Scientist: Which surface of Actinomycetospora chorismate mutase does this nanobody cover?

Colleague: A mostly helical patch, where charged side chains lie beside hydrophobic ones. Nothing here is measured; all structures and outcomes are predicted.

Scientist: The target sequence is: MSDELEVLRAELDGIDEALYALVRDRMRCIERVGAVKARAGTPVFQPGRAAEVERQAAARAREHGLDEGFLVRLADLLMAEAIRVEEAIVARGTGQAGVSNDGPANSPPT

The starting nanobody, numbered sequentially rather than by an antibody scheme, is: QVQLVETGGGLVQPGGSLRLSCTASGYTWSEYTANWVRQAPGKGLEWLSGIHGATGAAYYVDSVKGRFTISRDNAKNTLYLQMNSLQPDDTAVYFCARLQGEIDGKLIPAYWGQGTQVTVSS

Modelled complex:
Amino acid sequence: MSDELEVLRAELDGIDEALYALVRDRMRCIERVGAVKARAGTPVFQPGRAAEVERQAAARAREHGLDEGFLVRLADLLMAEAIRVEEAIVARGTGQAGVSNDGPANSPPT
Amino acid sequence: QVQLVETGGGLVQPGGSLRLSCTASGYTWSEYTANWVRQAPGKGLEWLSGIHGATGAAYYVDSVKGRFTISRDNAKNTLYLQMNSLQPDDTAVYFCARLQGEIDGKLIPAYWGQGTQVTVSS
Repeated sequence: MSDELEVLRAELDGIDEALYALVRDRMRCIERVGAVKARAGTPVFQPGRAAEVERQAAARAREHGLDEGFLVRLADLLMAEAIRVEEAIVARGTGQAGVSNDGPANSPPT
Repeated sequence: QVQLVETGGGLVQPGGSLRLSCTASGYTWSEYTANWVRQAPGKGLEWLSGIHGATGAAYYVDSVKGRFTISRDNAKNTLYLQMNSLQPDDTAVYFCARLQGEIDGKLIPAYWGQGTQVTVSS
């Protein structure tokens, strides 16, 4: 039992490392997205795009036999962190600070 | 089958406040981004605010920041919009919505309610 469990834990560790590396790569791409938005004056939060991402996550969950609510929640978490970083980049590019997420349901301050 | 029911609209003087509510049945607000949009007479839909299902992060269009607050109560499956410092330009029919995406810059609702009228006038 302990030998088999240790093998599976090592496999999970490897999977998790690949997952975290993909998150890093995603954030590097998000920084480039933020730079484009800063130059173009495009709003950081785009409600239509956010809806498309959630819909795609739900569809991918069905394709892969995953819980739909789980994958949508994962997509929302990734979007929230992306928006936080993009807002910081846009604020630096425009000389603005703290332009996003006012009120009690807001993300952490920028 | 999904039903979204907005309430809380009415007539209010400039500078006044209203709280809109949207109760869902057949659909759970906590799973997807929930939105408030509005439509003034003869105009298209204007997105005002959204709140992420999982994180509770809230976003606003610039014209309502500091005046409007989106929130939700998961136990009641209800979305709220607290509107303060209302002005005549806020006069519109207000809808809660789950969006599907956008085409040519126009938002595409997946679900939306019948709307509630807000009128800001002396």

Should I expect Gly56→Trp in CDR2 to boost binding?

Colleague: No, expect no change. Neither residue holds a steady target contact. Elsewhere, binder Glu31 gains a salt bridge to target Arg73, while binder His52 leaves target Met79. The baseline, our best design so far, stays.

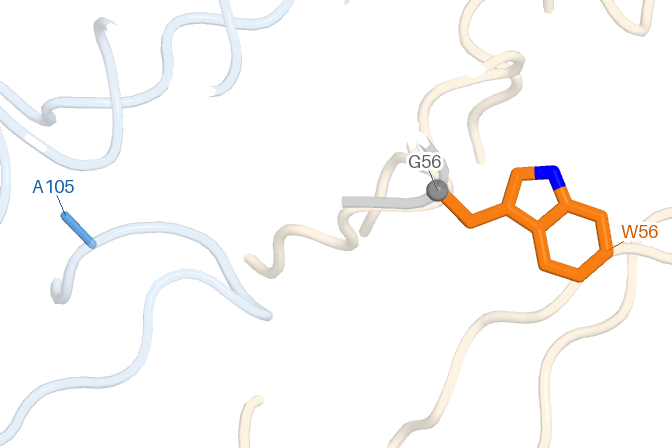
Gly56→Trp near target Ala105, with the old side chain gray, the new orange and target residues blue. In every panel, a dashed line is a polar contact in that particular model; the text counts only contacts that most of the models share.

Scientist: Good or bad for binding: Tyr59→His in CDR2?

Colleague: Neither, by prediction. Histidine still rests against target Phe45 and Ile83, so a smaller ring seems adequate, though the pose shifts and binder His52 loses target Asp76 and Ala80.

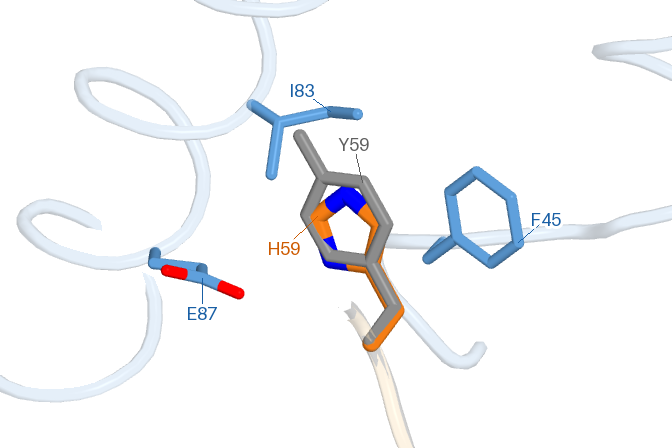
Tyr59→His with target Phe45, Ile83 and Glu87, the old binder overlaid on the new pose.

Scientist: Does Glu102→Arg with Leu107→Ile, in CDR3, retain, exceed or fall short of baseline binding?

Colleague: It is predicted to fall short. Glu102 lies against target Gly48, and Leu107 grazes target Pro47 and Gly48. The mutant cannot be placed reliably, so neither swap can be singled out.

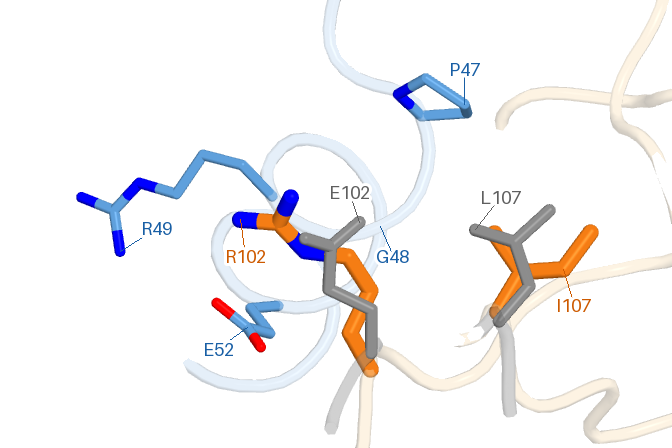
Glu102→Arg and Leu107→Ile with target Pro47, Gly48, Arg49 and Glu52.

Scientist: Would Gln100→Tyr in CDR3 bind less well than the baseline?

Colleague: No, it is expected to bind better, and it carries forward. Tyrosine keeps the backbone hydrogen bond to target Arg55 and adds packing against it. Aromatic rings suit arginine's flat, charged group, which may outweigh binder Glu102 losing target Gly48.

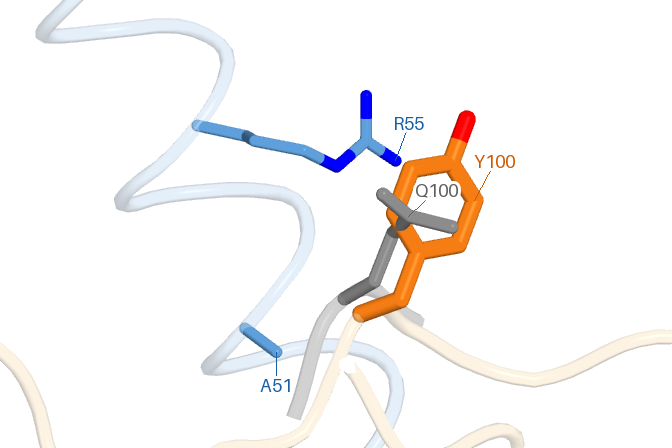
Gln100→Tyr with target Ala51 and Arg55.

Scientist: Should I expect a boost from Leu99→Asn in CDR3?

Colleague: No, expect a large decline. Leucine sits against target Pro47, whose nonpolar ring probably makes a poor partner for an amide. The mutant has no dependable pose.

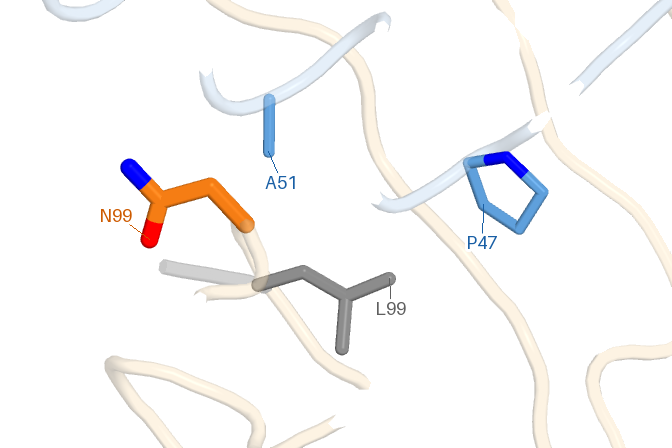
Leu99→Asn with target Pro47 and Ala51.

Scientist: Good or bad: Tyr32→Thr in CDR1 with Ala54→Val in CDR2?

Colleague: Very bad, the predictions say. Tyr32 contacts target Glu54 and Val72 and hydrogen-bonds to target Glu68, while binder Ala54 meets target Arg73. Threonine may lack the reach, or valine may crowd its site, but the mutant's placement is too uncertain to tell.

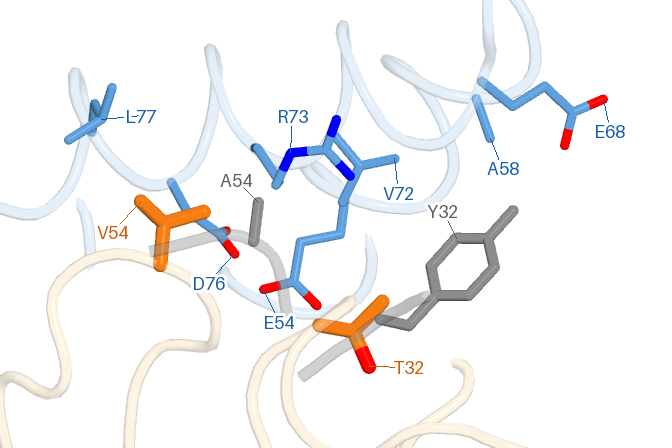
Tyr32→Thr and Ala54→Val with target Glu54, Glu68, Val72 and Arg73.

Scientist: Does Trp29→Phe in CDR1 match, exceed or trail the baseline?

Colleague: Its predicted binding far exceeds it, making it the new baseline. Neither ring touches the target steadily, though binder Glu31 gains contact with target Gly69. The smaller ring might settle the loop differently; the contacts hardly explain so large a gain.

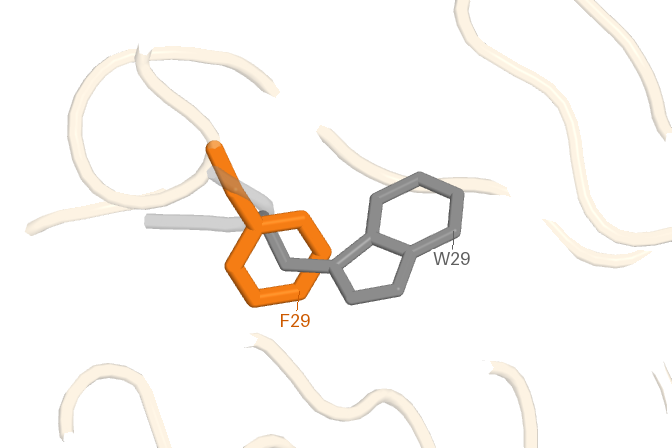
Trp29→Phe, with no target residue close enough to draw.

Scientist: Would Thr28→Asn in CDR1 with Ala54→Ser bind less well?

Colleague: No, better binding is predicted, and both swaps carry forward. Asn28 hydrogen-bonds to target Glu68, where threonine has no lasting contact. Serine meets target Arg73 as alanine does. The new bond is a plausible cause, but the pairing leaves the credit uncertain.

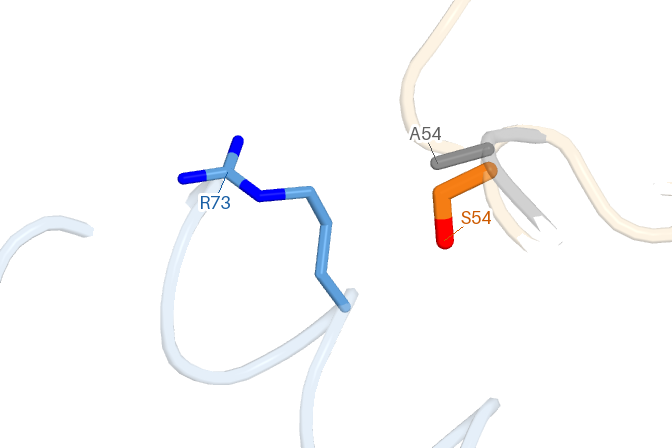
Ala54→Ser with target Arg73.

Scientist: Is Leu99→Tyr likely to boost binding?

Colleague: No, expect a steep decline. Tyrosine gives up leucine's packing against target Pro47 and only brushes target Ala51, suggesting that the long ring fits poorly.

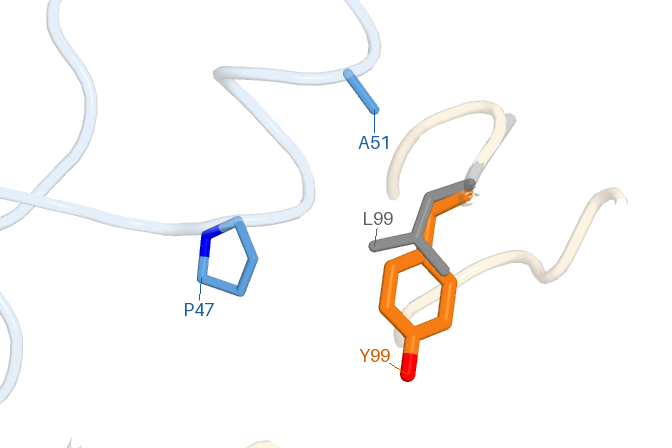
Leu99→Tyr with target Pro47 and Ala51.

Scientist: Good or bad: Leu99→Met with Tyr100→Ile?

Colleague: Very bad, as modelled. Methionine loses target Pro47 and just grazes Ala51. Isoleucine keeps the backbone bond to target Arg55 but not the packing. Either loss could matter; staying hydrophobic is apparently not enough.

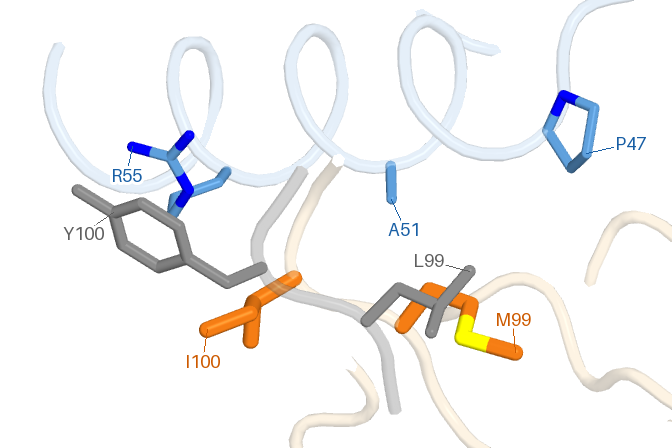
Leu99→Met and Tyr100→Ile with target Pro47, Ala51 and Arg55.

Scientist: Does Thr33→Asn in CDR1 retain, exceed or fall short of baseline binding?

Colleague: It falls far short in the predictions. The backbone hydrogen bond to target Glu54 survives, but the side-chain bond gives way to simple packing. The amide may fit awkwardly where threonine's hydroxyl sits.

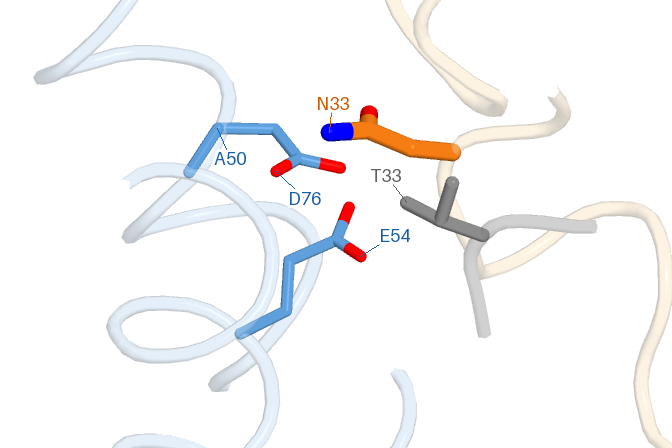
Thr33→Asn with target Ala50, Glu54 and Asp76.

Scientist: Would Asn28→Tyr, together with Gly101→Asn in CDR3, bind less well?

Colleague: Yes, far less well, by prediction. Tyr28 loses the hydrogen bond to target Glu68. Asn101, like glycine, skims target Gly48, Ala51 and Glu52, and now Arg55 too. The pose shifts, and binder Leu107 comes off target Pro47. Either swap could be responsible.

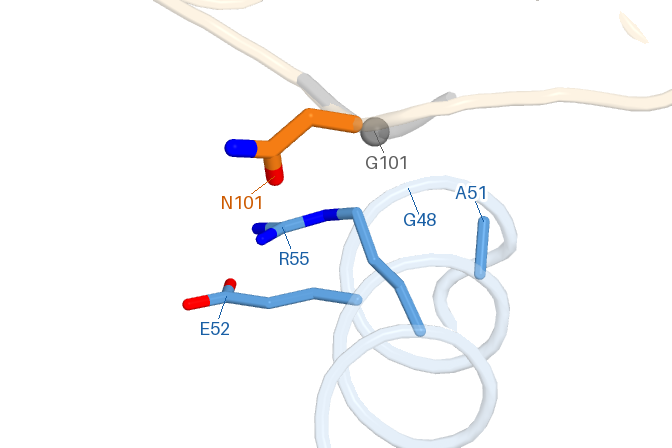
Gly101→Asn with target Gly48, Ala51, Glu52 and Arg55.

Scientist: Should I expect Thr33→Met with Tyr100→Glu to boost binding?

Colleague: No, expect no change. Methionine keeps only the backbone bond to target Glu54 but reaches target Phe45. Glutamate trades tyrosine's backbone bond and packing for a salt bridge with target Arg55. New contacts may offset lost ones, so threonine's hydroxyl is not always needed. Neither swap is kept.

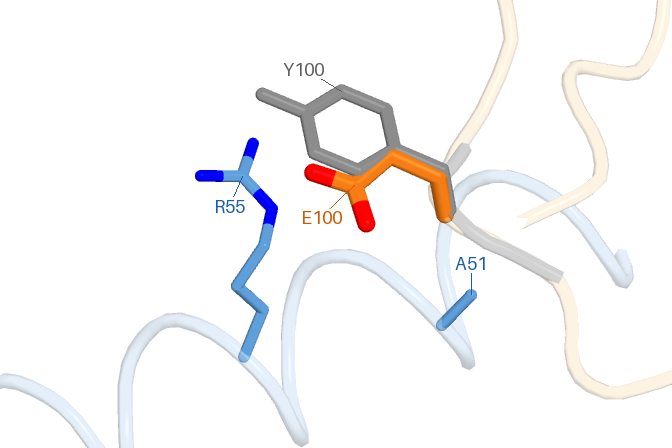
Tyr100→Glu with target Ala51 and Arg55, the old binder overlaid on the new pose.

Scientist: Good or bad: Glu31→His in CDR1 with Leu99→Phe?

Colleague: Bad for predicted binding. Histidine still touches target Gly69 but lacks glutamate's salt bridge to target Arg73. Phenylalanine stays against target Pro47, while binder Tyr32 loses target Val72. Lost charge or added bulk could be the cause.

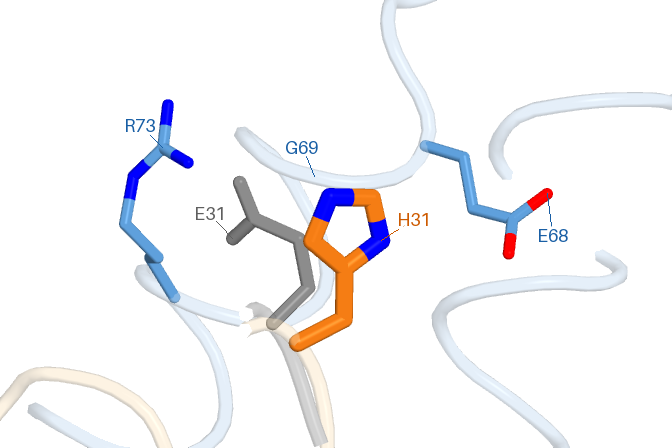
Glu31→His with target Glu68, Gly69 and Arg73.

Scientist: Does Tyr59→Gly match, exceed or trail the baseline?

Colleague: It is expected to trail. Without the ring, the position loses target Ile83 and scarcely reaches Phe45, and binder Tyr32 loses its bond to target Glu68. Binder His52 picks up target Phe45, and binder Thr55 and Ala57 meet target Ala80, apparently without making up the difference.

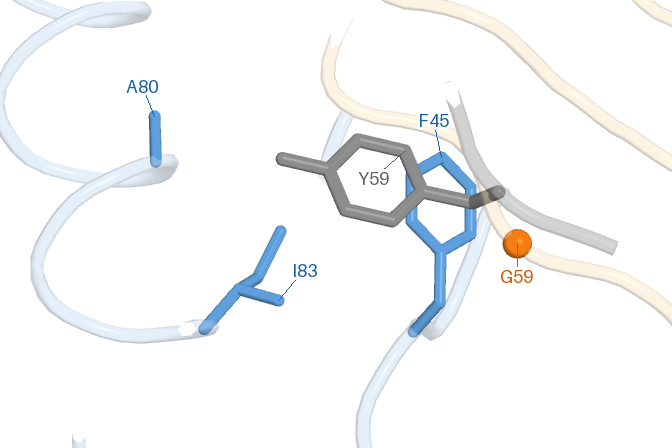
Tyr59→Gly with target Phe45, Ala80 and Ile83.

Scientist: Would the Asn28→Asp mutant bind less well?

Colleague: No, about as well in the predictions, and Asn28 stays. Charged aspartate cannot donate asparagine's hydrogen bond to target Glu68 and makes no stable contact. That suggests the bond contributes little, and cautions against crediting it for the earlier paired gain.

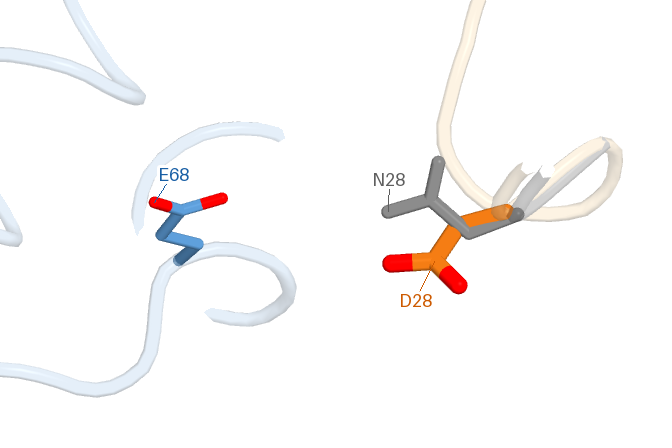
Asn28→Asp with target Glu68.

Scientist: Should I expect a boost from Thr55→Arg in CDR2?

Colleague: No, expect a decline. Threonine nestles against target Asp76, whereas arginine lies against target Leu77 instead of pairing with that acid. The pose shifts and binder His52 loses target Ala80, so the longer side chain may be hard to accommodate.

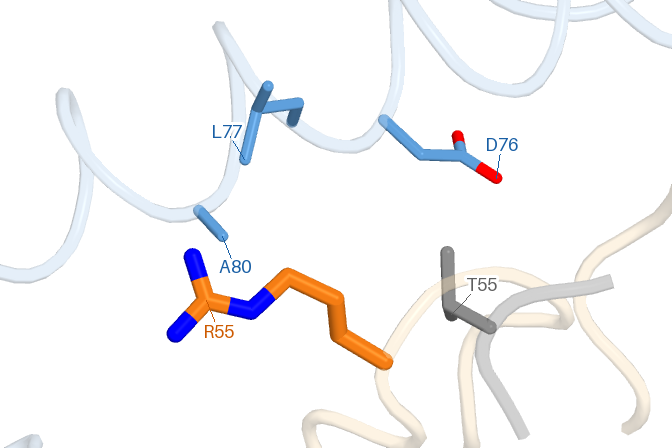
Thr55→Arg with target Asp76, Leu77 and Ala80.

Scientist: Good or bad: His52→Met in CDR2?

Colleague: Neither, as modelled, so histidine stays. Both side chains cover target Asp76, Met79 and Ala80, suggesting that filling this space matters more than having a ring.

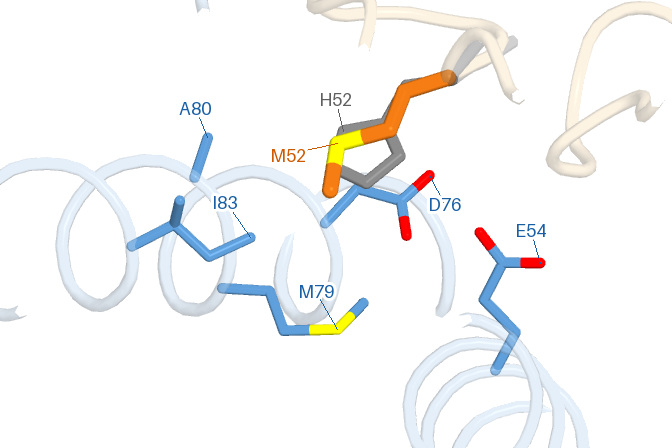
His52→Met with target Glu54, Asp76, Met79, Ala80 and Ile83.

Scientist: Which design ranks best overall?

Colleague: The one carrying Thr28→Asn, Trp29→Phe, Ala54→Ser and Gln100→Tyr. It is predicted to bind far better than the start, with a confidently modelled interface.

Its sequence is: QVQLVETGGGLVQPGGSLRLSCTASGYNFSEYTANWVRQAPGKGLEWLSGIHGSTGAAYYVDSVKGRFTISRDNAKNTLYLQMNSLQPDDTAVYFCARLYGEIDGKLIPAYWGQGTQVTVSS

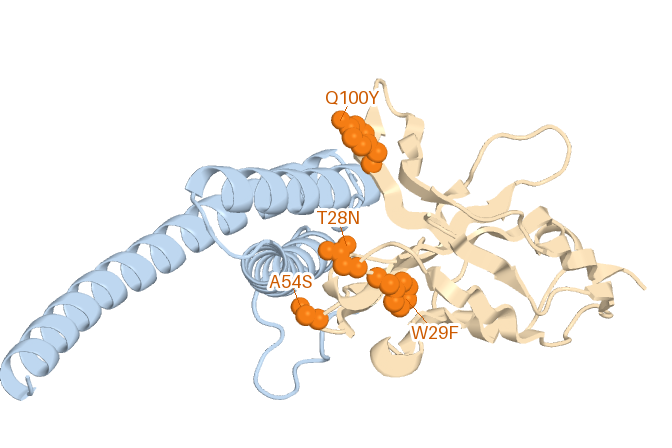
The final complex, with the target pale blue, the binder pale orange and side chains that differ from the start as orange spheres.

Scientist: What does this target want from a binder?

Colleague: In CDR3, the predictions favor Leu99 against target Pro47 and Tyr100 against target Arg55. In CDR1, they favor phenylalanine over tryptophan at 29, and a baseline with acidic Glu31 facing target Arg73, Tyr32 spanning target Glu54, Glu68 and Val72, and Thr33 bonding to target Glu54. Binder Met33 and Glu100 are tolerated together.

In CDR2, they favor a space-filling residue at 52, compact ones at 54 and 55, and a ring at 59 over target Phe45 and Ile83. Framework Trp47, never varied, also covers target Phe45 and Pro47.

They disfavor asparagine or tyrosine at binder position 99, asparagine at 33, arginine at 55 and glycine at 59. Preferences at 31, 32 and 54 are less certain, because they rest on paired swaps.